The target was a nitroreductase family deazaflavin-dependent oxidoreductase from the Terrabacteria group.

Target sequence: MAQIPDDLAAANRKLIGEFRAAGRSLPGRPLLLLTTTGARTGTARTTPMMYVRLDDRLLVIASAAGSPRHPDWYHNLVANPDVTVEVDGEEYRATARPADDRDALFARIEERYPFFTDHQAGVDRRIPVVELIRA

Starting nanobody, numbered sequentially along the chain: QVKLEESGGGLVQAGRSLRLSCAASEHLSFLRLIGWFRQAPGKERESVAVISNYGGEISYADSVKGRFTISRDNAKKTLYLQMNSLKPEDTAVYYCAAVYVGDGMRLSWGQGTQVTVSS

This is the structural model for those sequences.
């Protein structure tokens, strides 16, 4: 029986479970789990996402694969910047802060991952870069 | 933008084979090629062959088991579907699908490639 991809919630839970079972690190994949508080619901929302480390700063990029709107997790952390991060074998509380130096950071991110240039070119919104700062 | 490009479709006689390819334009660390789907005229899109986890668990629709084989070449960023012993009932537009995990999980589809199997 073939798996149905329309159930992204189930696929999301499976990836989260695999990540945690692997000790919160997947070799060769710069992945973290970000837990935000839903801006409308007040409930915890855990999202797997790529990260980039630049100069010891832990960064996540709200590109939503070049979608025209900011992802929900970005809206959530703007409303409540207290988040939980699971990365590199650890779980800790953090403050999520949209970067004031976004353009400089994004340019460096684009050099490493050129597909972000296409994501930015395809939308009118300025794709945020969010720093995750250990509390 | 995530781009998935299918190729290898065409018109073929029943009993023959085709091999479909799906190429991804993005870095595989953030894109997981997940499978092949098809849509026949007047029908809903259905799954054909899916790679369902890390470690390569594969699921096939009952109608294609033993005839179709999915494979993935990560170095070439390509997903394949080998379709043997084709039947007129396999006539459909075939789509590949991927999940982008750059900032949450998002489903992406290719444009589709037509497969027509004549009696």
């Amino acid at each position: 029986m073939a798996q149905i991809p329309d159930d992204l919630a189930a696929a999301n839970r499976k990836l989260i479970g695999e990540f945690r079972a692997a000790g919160r690190s997947l070799p060769g994949r710069p992945l973290l789990l970000l837990t935000t508080t839903g801006a409308r619901t007040g409930t915890a929302r855990t999202t797997p996402m790529m990260y980039v480390r630049l100069d010891d700063r832990l960064l996540v990029i709200a590109s939503a694969a070049g979608s025209p709107r900011h992802p929900d997790w970005y809206h959530n952390l703007v409303a409540n910047p207290d988040v939980t991060v699971e990365v590199d074998g650890e779980e800790y509380r953090a403050t999520a802060r949209p970067a004031d130096d976004r353009d400089a950071l994004f340019a460096r991110i684009e050099e490493r991952y050129p597909f972000f240039t296409d994501h930015q070119a395809g939308v009118d919104r300025r794709i945020p870069v969010v720093e995750l700062i250990r509390a | 933008q995530v781009k998935l490009e299918e190729s290898g479709g065409g018109l073929v006689q029943a009993g023959r084979s085709l091999r479909l390819s799906c190429a991804a334009s993005e870095h595989l660390s953030f894109l997981r090629l997940i499978g092949w789907f098809r849509q026949a005229p007047g029908k809903e899109r259905e799954s054909v062959a899916v790679i369902s986890n890390y470690g390569g668990e594969i699921s096939y629709a009952d109608s294609v088991k033993g005839r179709f084989t999915i494979s993935r070449d990560n170095a070439k960023k390509t997903l394949y579907l080998q379709m043997n012993s084709l039947k007129p009932e396999d006539t459909a537009v075939y789509y590949c699908a991927a999940v982008y995990v750059g900032d949450g999980m998002r489903l992406s589809w290719g444009q589709g490639t037509q497969v027509t199997v004549s009696s």

Every structure and outcome here reflects a computed view of the interface, not a laboratory measurement.

Round 1 substituted G to R at position 102, in the binder's CDR3. The starting design had no reliable placement on the target, so the glycine had no assignable contacts. Under this variant, interaction with the target was predicted to be disfavoured, and the starting design remained the incumbent. The placement stayed uncertain, leaving no contacts to explain the decline.

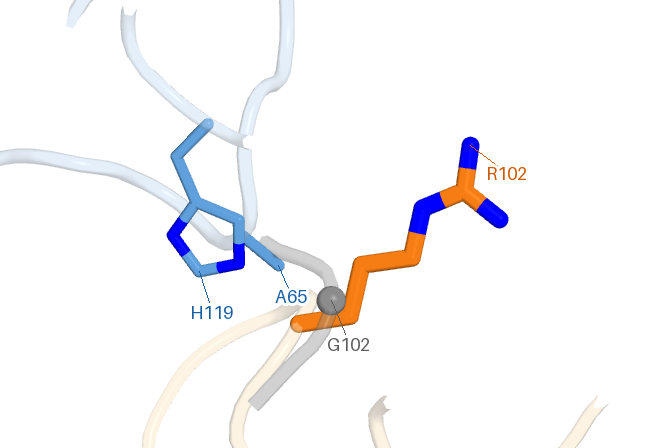
Overlay of G to R at position 102, with the old side chain gray, the new one orange, and target residues A65 and H119 blue. Dashes in these pictures mark polar contacts in a single prediction; only those that persist from model to model count as bonds in the text.

Round 2 tried G to N at position 104, another CDR3 glycine without known partners. When it was introduced, the prediction was looser binding, and the incumbent stayed. This variant could not be placed reliably either, so the cause was unclear.

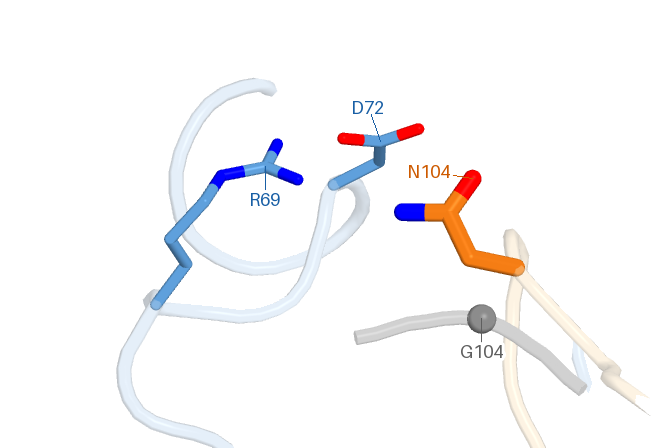
Overlay of G to N at position 104, with target R69 and D72.

Round 3 substituted R to Y at position 106 in CDR3, where the arginine's contacts were likewise undefined. The variant showed greatly improved predicted binding and became the incumbent. The binder now had a defined placement, with Y106 resting against target A64 and A65. A flat aromatic ring probably suited these small, nonpolar loop residues better than a flexible, charged chain.

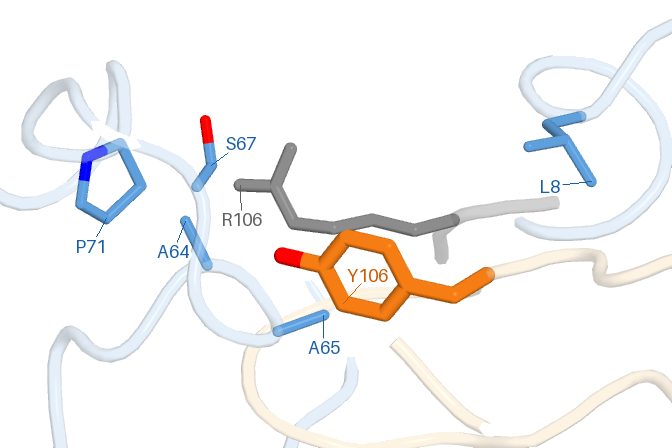
R to Y at position 106, with target L8, A64, A65, S67 and P71.

Round 4 combined R to P at position 32 and L to I at 33 in CDR1, V to I at 50 in CDR2, and Y to L at 106. Binder R32 had touched target L15 and formed a salt bridge with E18. L33 had met target I4, V50 target M1, and Y106 the two alanines.

Checked in silico, the set looked like a large downgrade and was dropped. No dependable placement survived. Losing the ring or constraining CDR1 with proline could have been responsible, but the effects were not separable.

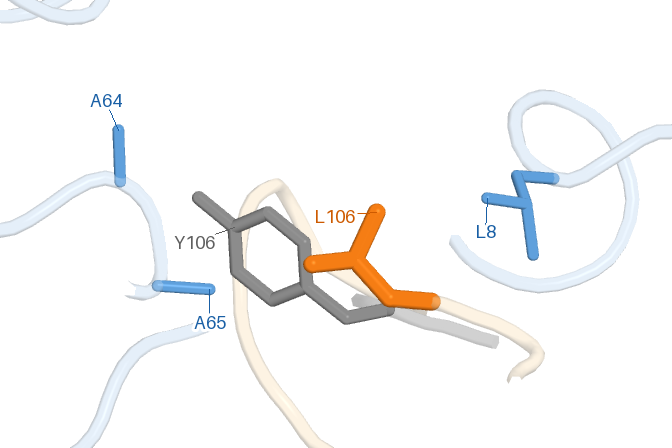
Overlay of Y to L at position 106, with target L8, A64 and A65.

Round 5 substituted E to M at position 26, Y to I at 54, G to L at 104 and Y to R at 106. Binder E26 had grazed target F115 and H119, Y54 had leaned on target R29, G104 had shared a backbone hydrogen bond with target P48, and Y106 had covered the alanines.

The combination was modelled as strongly affinity-reducing and was discarded. M26 met target F115, I54 reached target L15, E18 and L26, and L104 touched target A64. R106 contacted target A65 and hydrogen-bonded to S67. These contacts apparently could not offset the losses, which included the ring favoured in round 3.

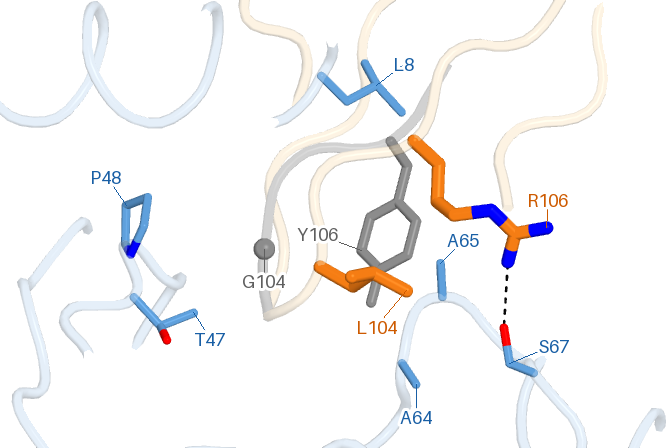
Y to R at position 106 and G to L at 104, with target P48, A64, A65 and S67.

Round 6 substituted Y to F at position 54 in CDR2, where the tyrosine had lain against target R29. Interaction was predicted to be favoured, making this variant the incumbent. F54 kept that contact, added a hydrogen bond from its backbone to R29, and reached target L15, although binder G104 lost its bond to target P48. Removing the hydroxyl plausibly let the ring settle beside the nonpolar leucine.

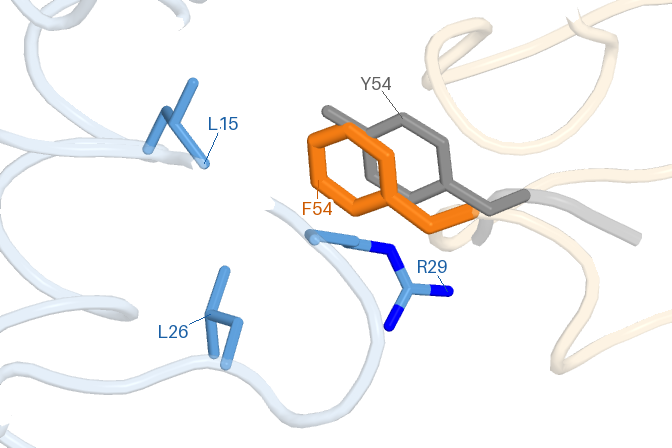
Y to F at position 54, with target L15, L26 and R29.

Round 7 substituted M to H at position 105 in CDR3. The methionine had nestled against target L8, A11, N12 and L15. With histidine introduced, predicted binding was far looser, and the incumbent stood. The binder could no longer be placed with confidence. This largely helical, mostly nonpolar patch probably accommodated an aliphatic chain better than a rigid, polar ring.

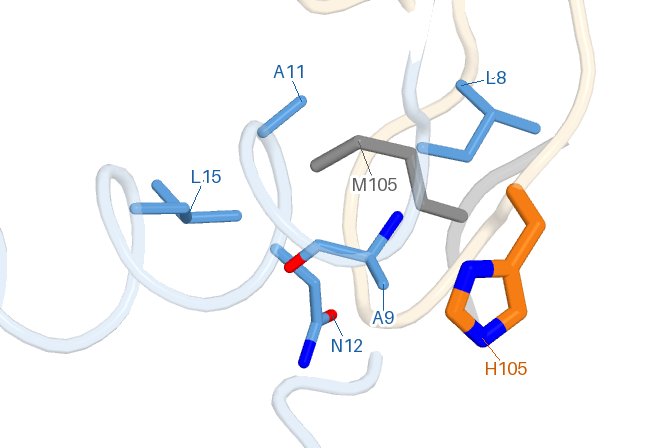
Overlay of M to H at position 105, with target L8, A11, N12 and L15.

Round 8 combined N to F at position 53, S to D at 59, Y to W at 100 and Y to T at 106. In CDR2, N53 had brushed target R29 and S59 had touched target M1. In CDR3, Y100 had met target A65, and Y106 both alanines.

The variant showed reduced binding in the prediction and was set aside. F53 still only brushed R29, D59 added a hydrogen bond to the backbone of target A2, W100 met target F115, and T106 retained only A65. Poorer coverage of the alanines was one possible cause among several.

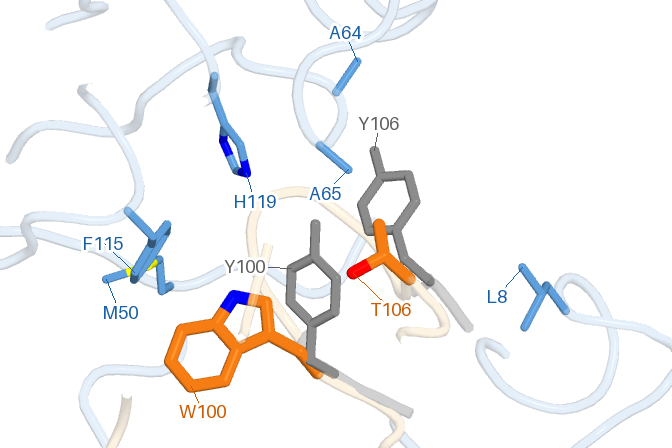
Y to W at position 100 and Y to T at 106, with target A64, A65 and F115.

Round 9 paired R to Y at position 32 with G to L at 102. Binder R32 had contacted target L15 and E18 but sat near the similarly charged target K14. G102 had made a backbone hydrogen bond with target M50.

In silico, the pair looked like an upgrade, and both substitutions were carried forward. Y32 kept the L15 contact and hydrogen-bonded to E18, while L102 preserved the backbone bond and added packing against target A65 and F115. Relief of charge repulsion, extra nonpolar burial or both may have helped.

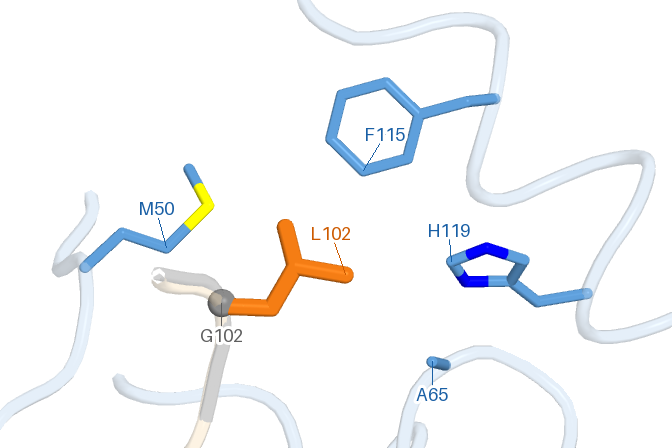
G to L at position 102, with target M50, A65, F115 and H119.

Round 10 substituted M to L at position 105, where methionine now touched target A11, N12 and L15. The change was computed to be roughly affinity-neutral, so the incumbent was retained. L105 kept A11 and N12 but not L15. Set beside the histidine result, this suggested that nonpolar character mattered more here than methionine's exact shape.

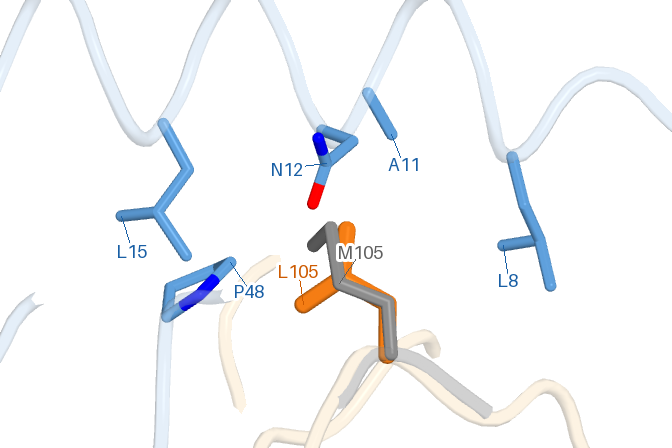
M to L at position 105, with target A11, N12 and L15.

Round 11 substituted F to Y at position 30, Y to M at 32, L to Y at 33 and D to P at 103. Binder F30 had skimmed target R29, Y32 had engaged target L15 and E18, and L33 had lacked a consistent partner. D103 had packed against target A62 and W73, hydrogen-bonding to W73 and the A64 backbone.

Under this variant, predicted interaction was strongly disfavoured, and it was rejected. Its placement was unreliable. Proline could not have reproduced the aspartate's side-chain hydrogen bonds, though the CDR1 substitutions may also have hurt.

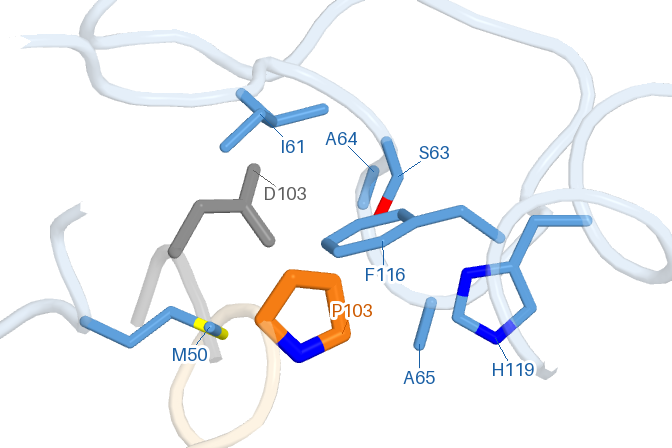
Overlay of D to P at position 103, with target M50, I61, S63, A64 and A65.

Round 12 substituted L to D at position 28, a CDR1 site with no persistent target contact. Introducing it gave looser modelled binding, and the incumbent stayed. The D28 backbone hydrogen-bonded to target R29, and neighbouring binder residues gained packing, but contacts with target M1, L8 and H119 were lost elsewhere. This mixed exchange did not clearly explain the result.

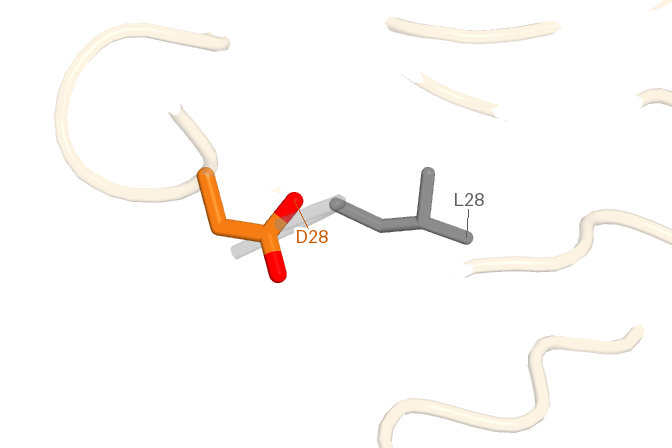
Overlay of L to D at position 28, with no target residue near enough to draw.

Round 13 substituted Y to N at position 106, whose ring had covered target A64 and A65. The variant showed reduced predicted binding and was not kept. N106 scarcely reached A65, and binder D103 lost some of its contacts. As a lone substitution, it supported the inference that the alanines favoured a broad packing surface.

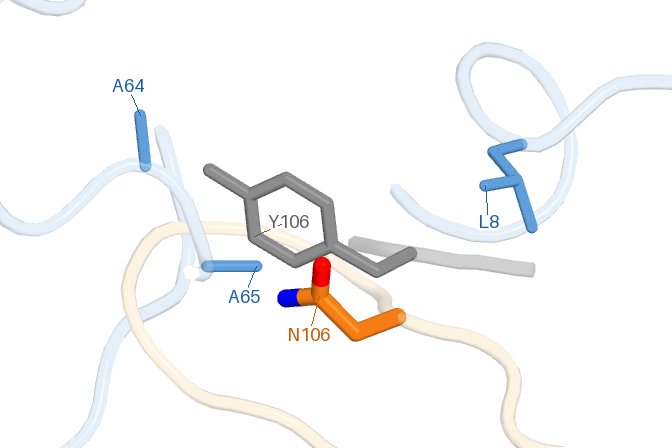
Y to N at position 106, with target L8, A64 and A65.

Round 14 paired V to T at position 99 with L to Q at 107. Both CDR3 residues had pressed against target L8. Checked computationally, the pair looked like a downgrade and was dropped. T99 only grazed target I4, L8 and A11, while Q107 kept L8 and hydrogen-bonded to the backbone of target P5. That bond probably did not repay the cost of putting polar groups against a greasy surface.

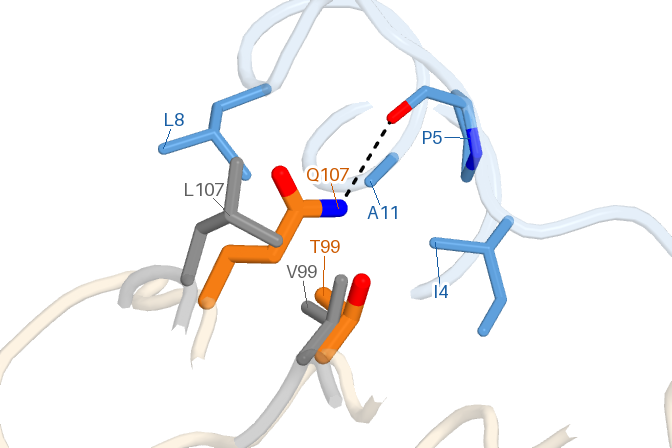
L to Q at position 107 and V to T at 99, with target I4, P5, L8 and A11.

Round 15 substituted F to Y at position 54, D to N at 103, G to F at 104 and L to Y at 107. Binder F54 had touched target L15, L26 and R29, and D103 target A62, A64 and W73. G104 had regained its bond to target P48, and L107 had met target L8.

The set was predicted to be sharply affinity-reducing, leaving the incumbent in place. No trustworthy placement emerged. Reversing round 6, removing the aspartate's charge and crowding CDR3 with rings were all possible causes.

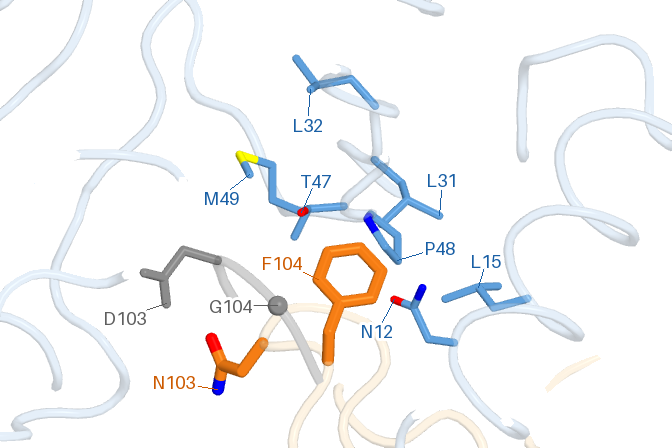
Overlay of D to N at position 103 and G to F at 104, with target N12, L15, T47, P48 and M49.

Round 16 combined L to D at position 28, S to N at 52, G to D at 55 and M to L at 105. Of these binder residues, only M105 had held steady contacts, with target A11, N12 and L15.

Under this variant, predicted interaction was favoured, and it became the incumbent. The D28 backbone bonded to target R29, L105 kept A11 and N12, and N52 hydrogen-bonded to target E18, although D55 brought a like charge near that glutamate. Alone, D28 had been unfavourable and L105 neutral, so the N52 bond was a plausible contributor, but it was never tested separately.

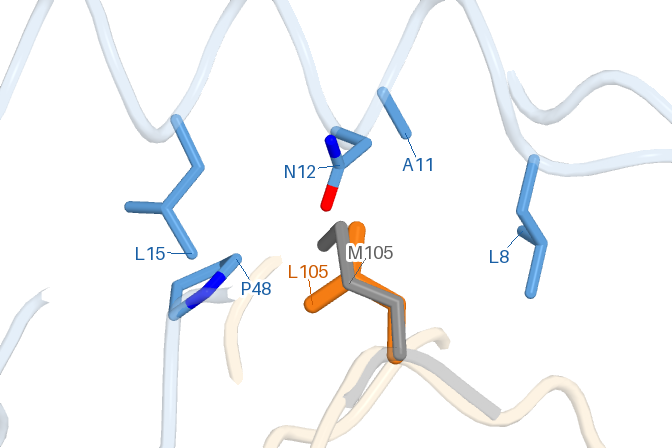
M to L at position 105, with target L8, A11, N12, L15 and P48.

This incumbent was the best design overall, carrying D28, Y32, N52, F54, D55, L102, L105 and Y106. Its modelled interface was confident, and its predicted binding far exceeded that of the start.

Final sequence: QVKLEESGGGLVQAGRSLRLSCAASEHDSFLYLIGWFRQAPGKERESVAVINNFDGEISYADSVKGRFTISRDNAKKTLYLQMNSLKPEDTAVYYCAAVYVLDGLYLSWGQGTQVTVSS

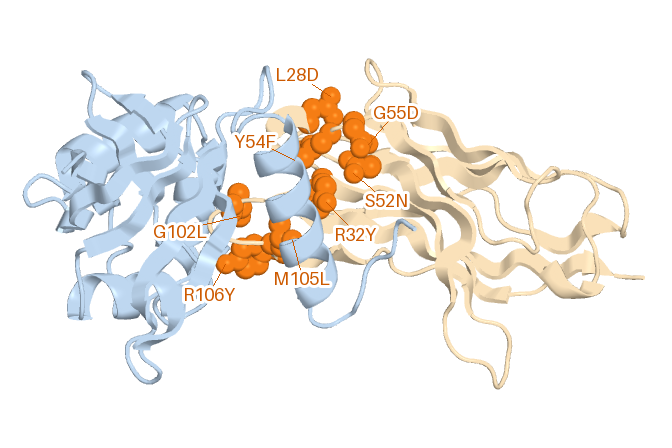
The whole final complex, with the target pale blue, the binder pale orange, and side chains that differ from the start as orange spheres.

Overall, the predictions favoured nonpolar packing supported by hydrogen bonds. The clearest preferences, from single substitutions, were tyrosine at binder position 106 against target A64 and A65, phenylalanine at 54 against target L15 and R29, and methionine or leucine at 105 against target A11 and N12. Grouped substitutions gave weaker support to leucine at 102 beside target F115, aliphatic residues at 99 and 107 on target L8, and neutral hydrogen-bond donors at 32 and 52 facing target E18. The best design also retained binder D103, bonded to target A64 and W73, and the backbone bonds from binder positions 102 and 104 to target M50 and P48.

The predictions disfavoured giving up the ring at 106, placing polar side chains at 105 or at 99 and 107 together, and combinations that replaced D103 or G104. An added hydrogen bond was no guarantee of better predicted binding, particularly when established packing was lost along the way.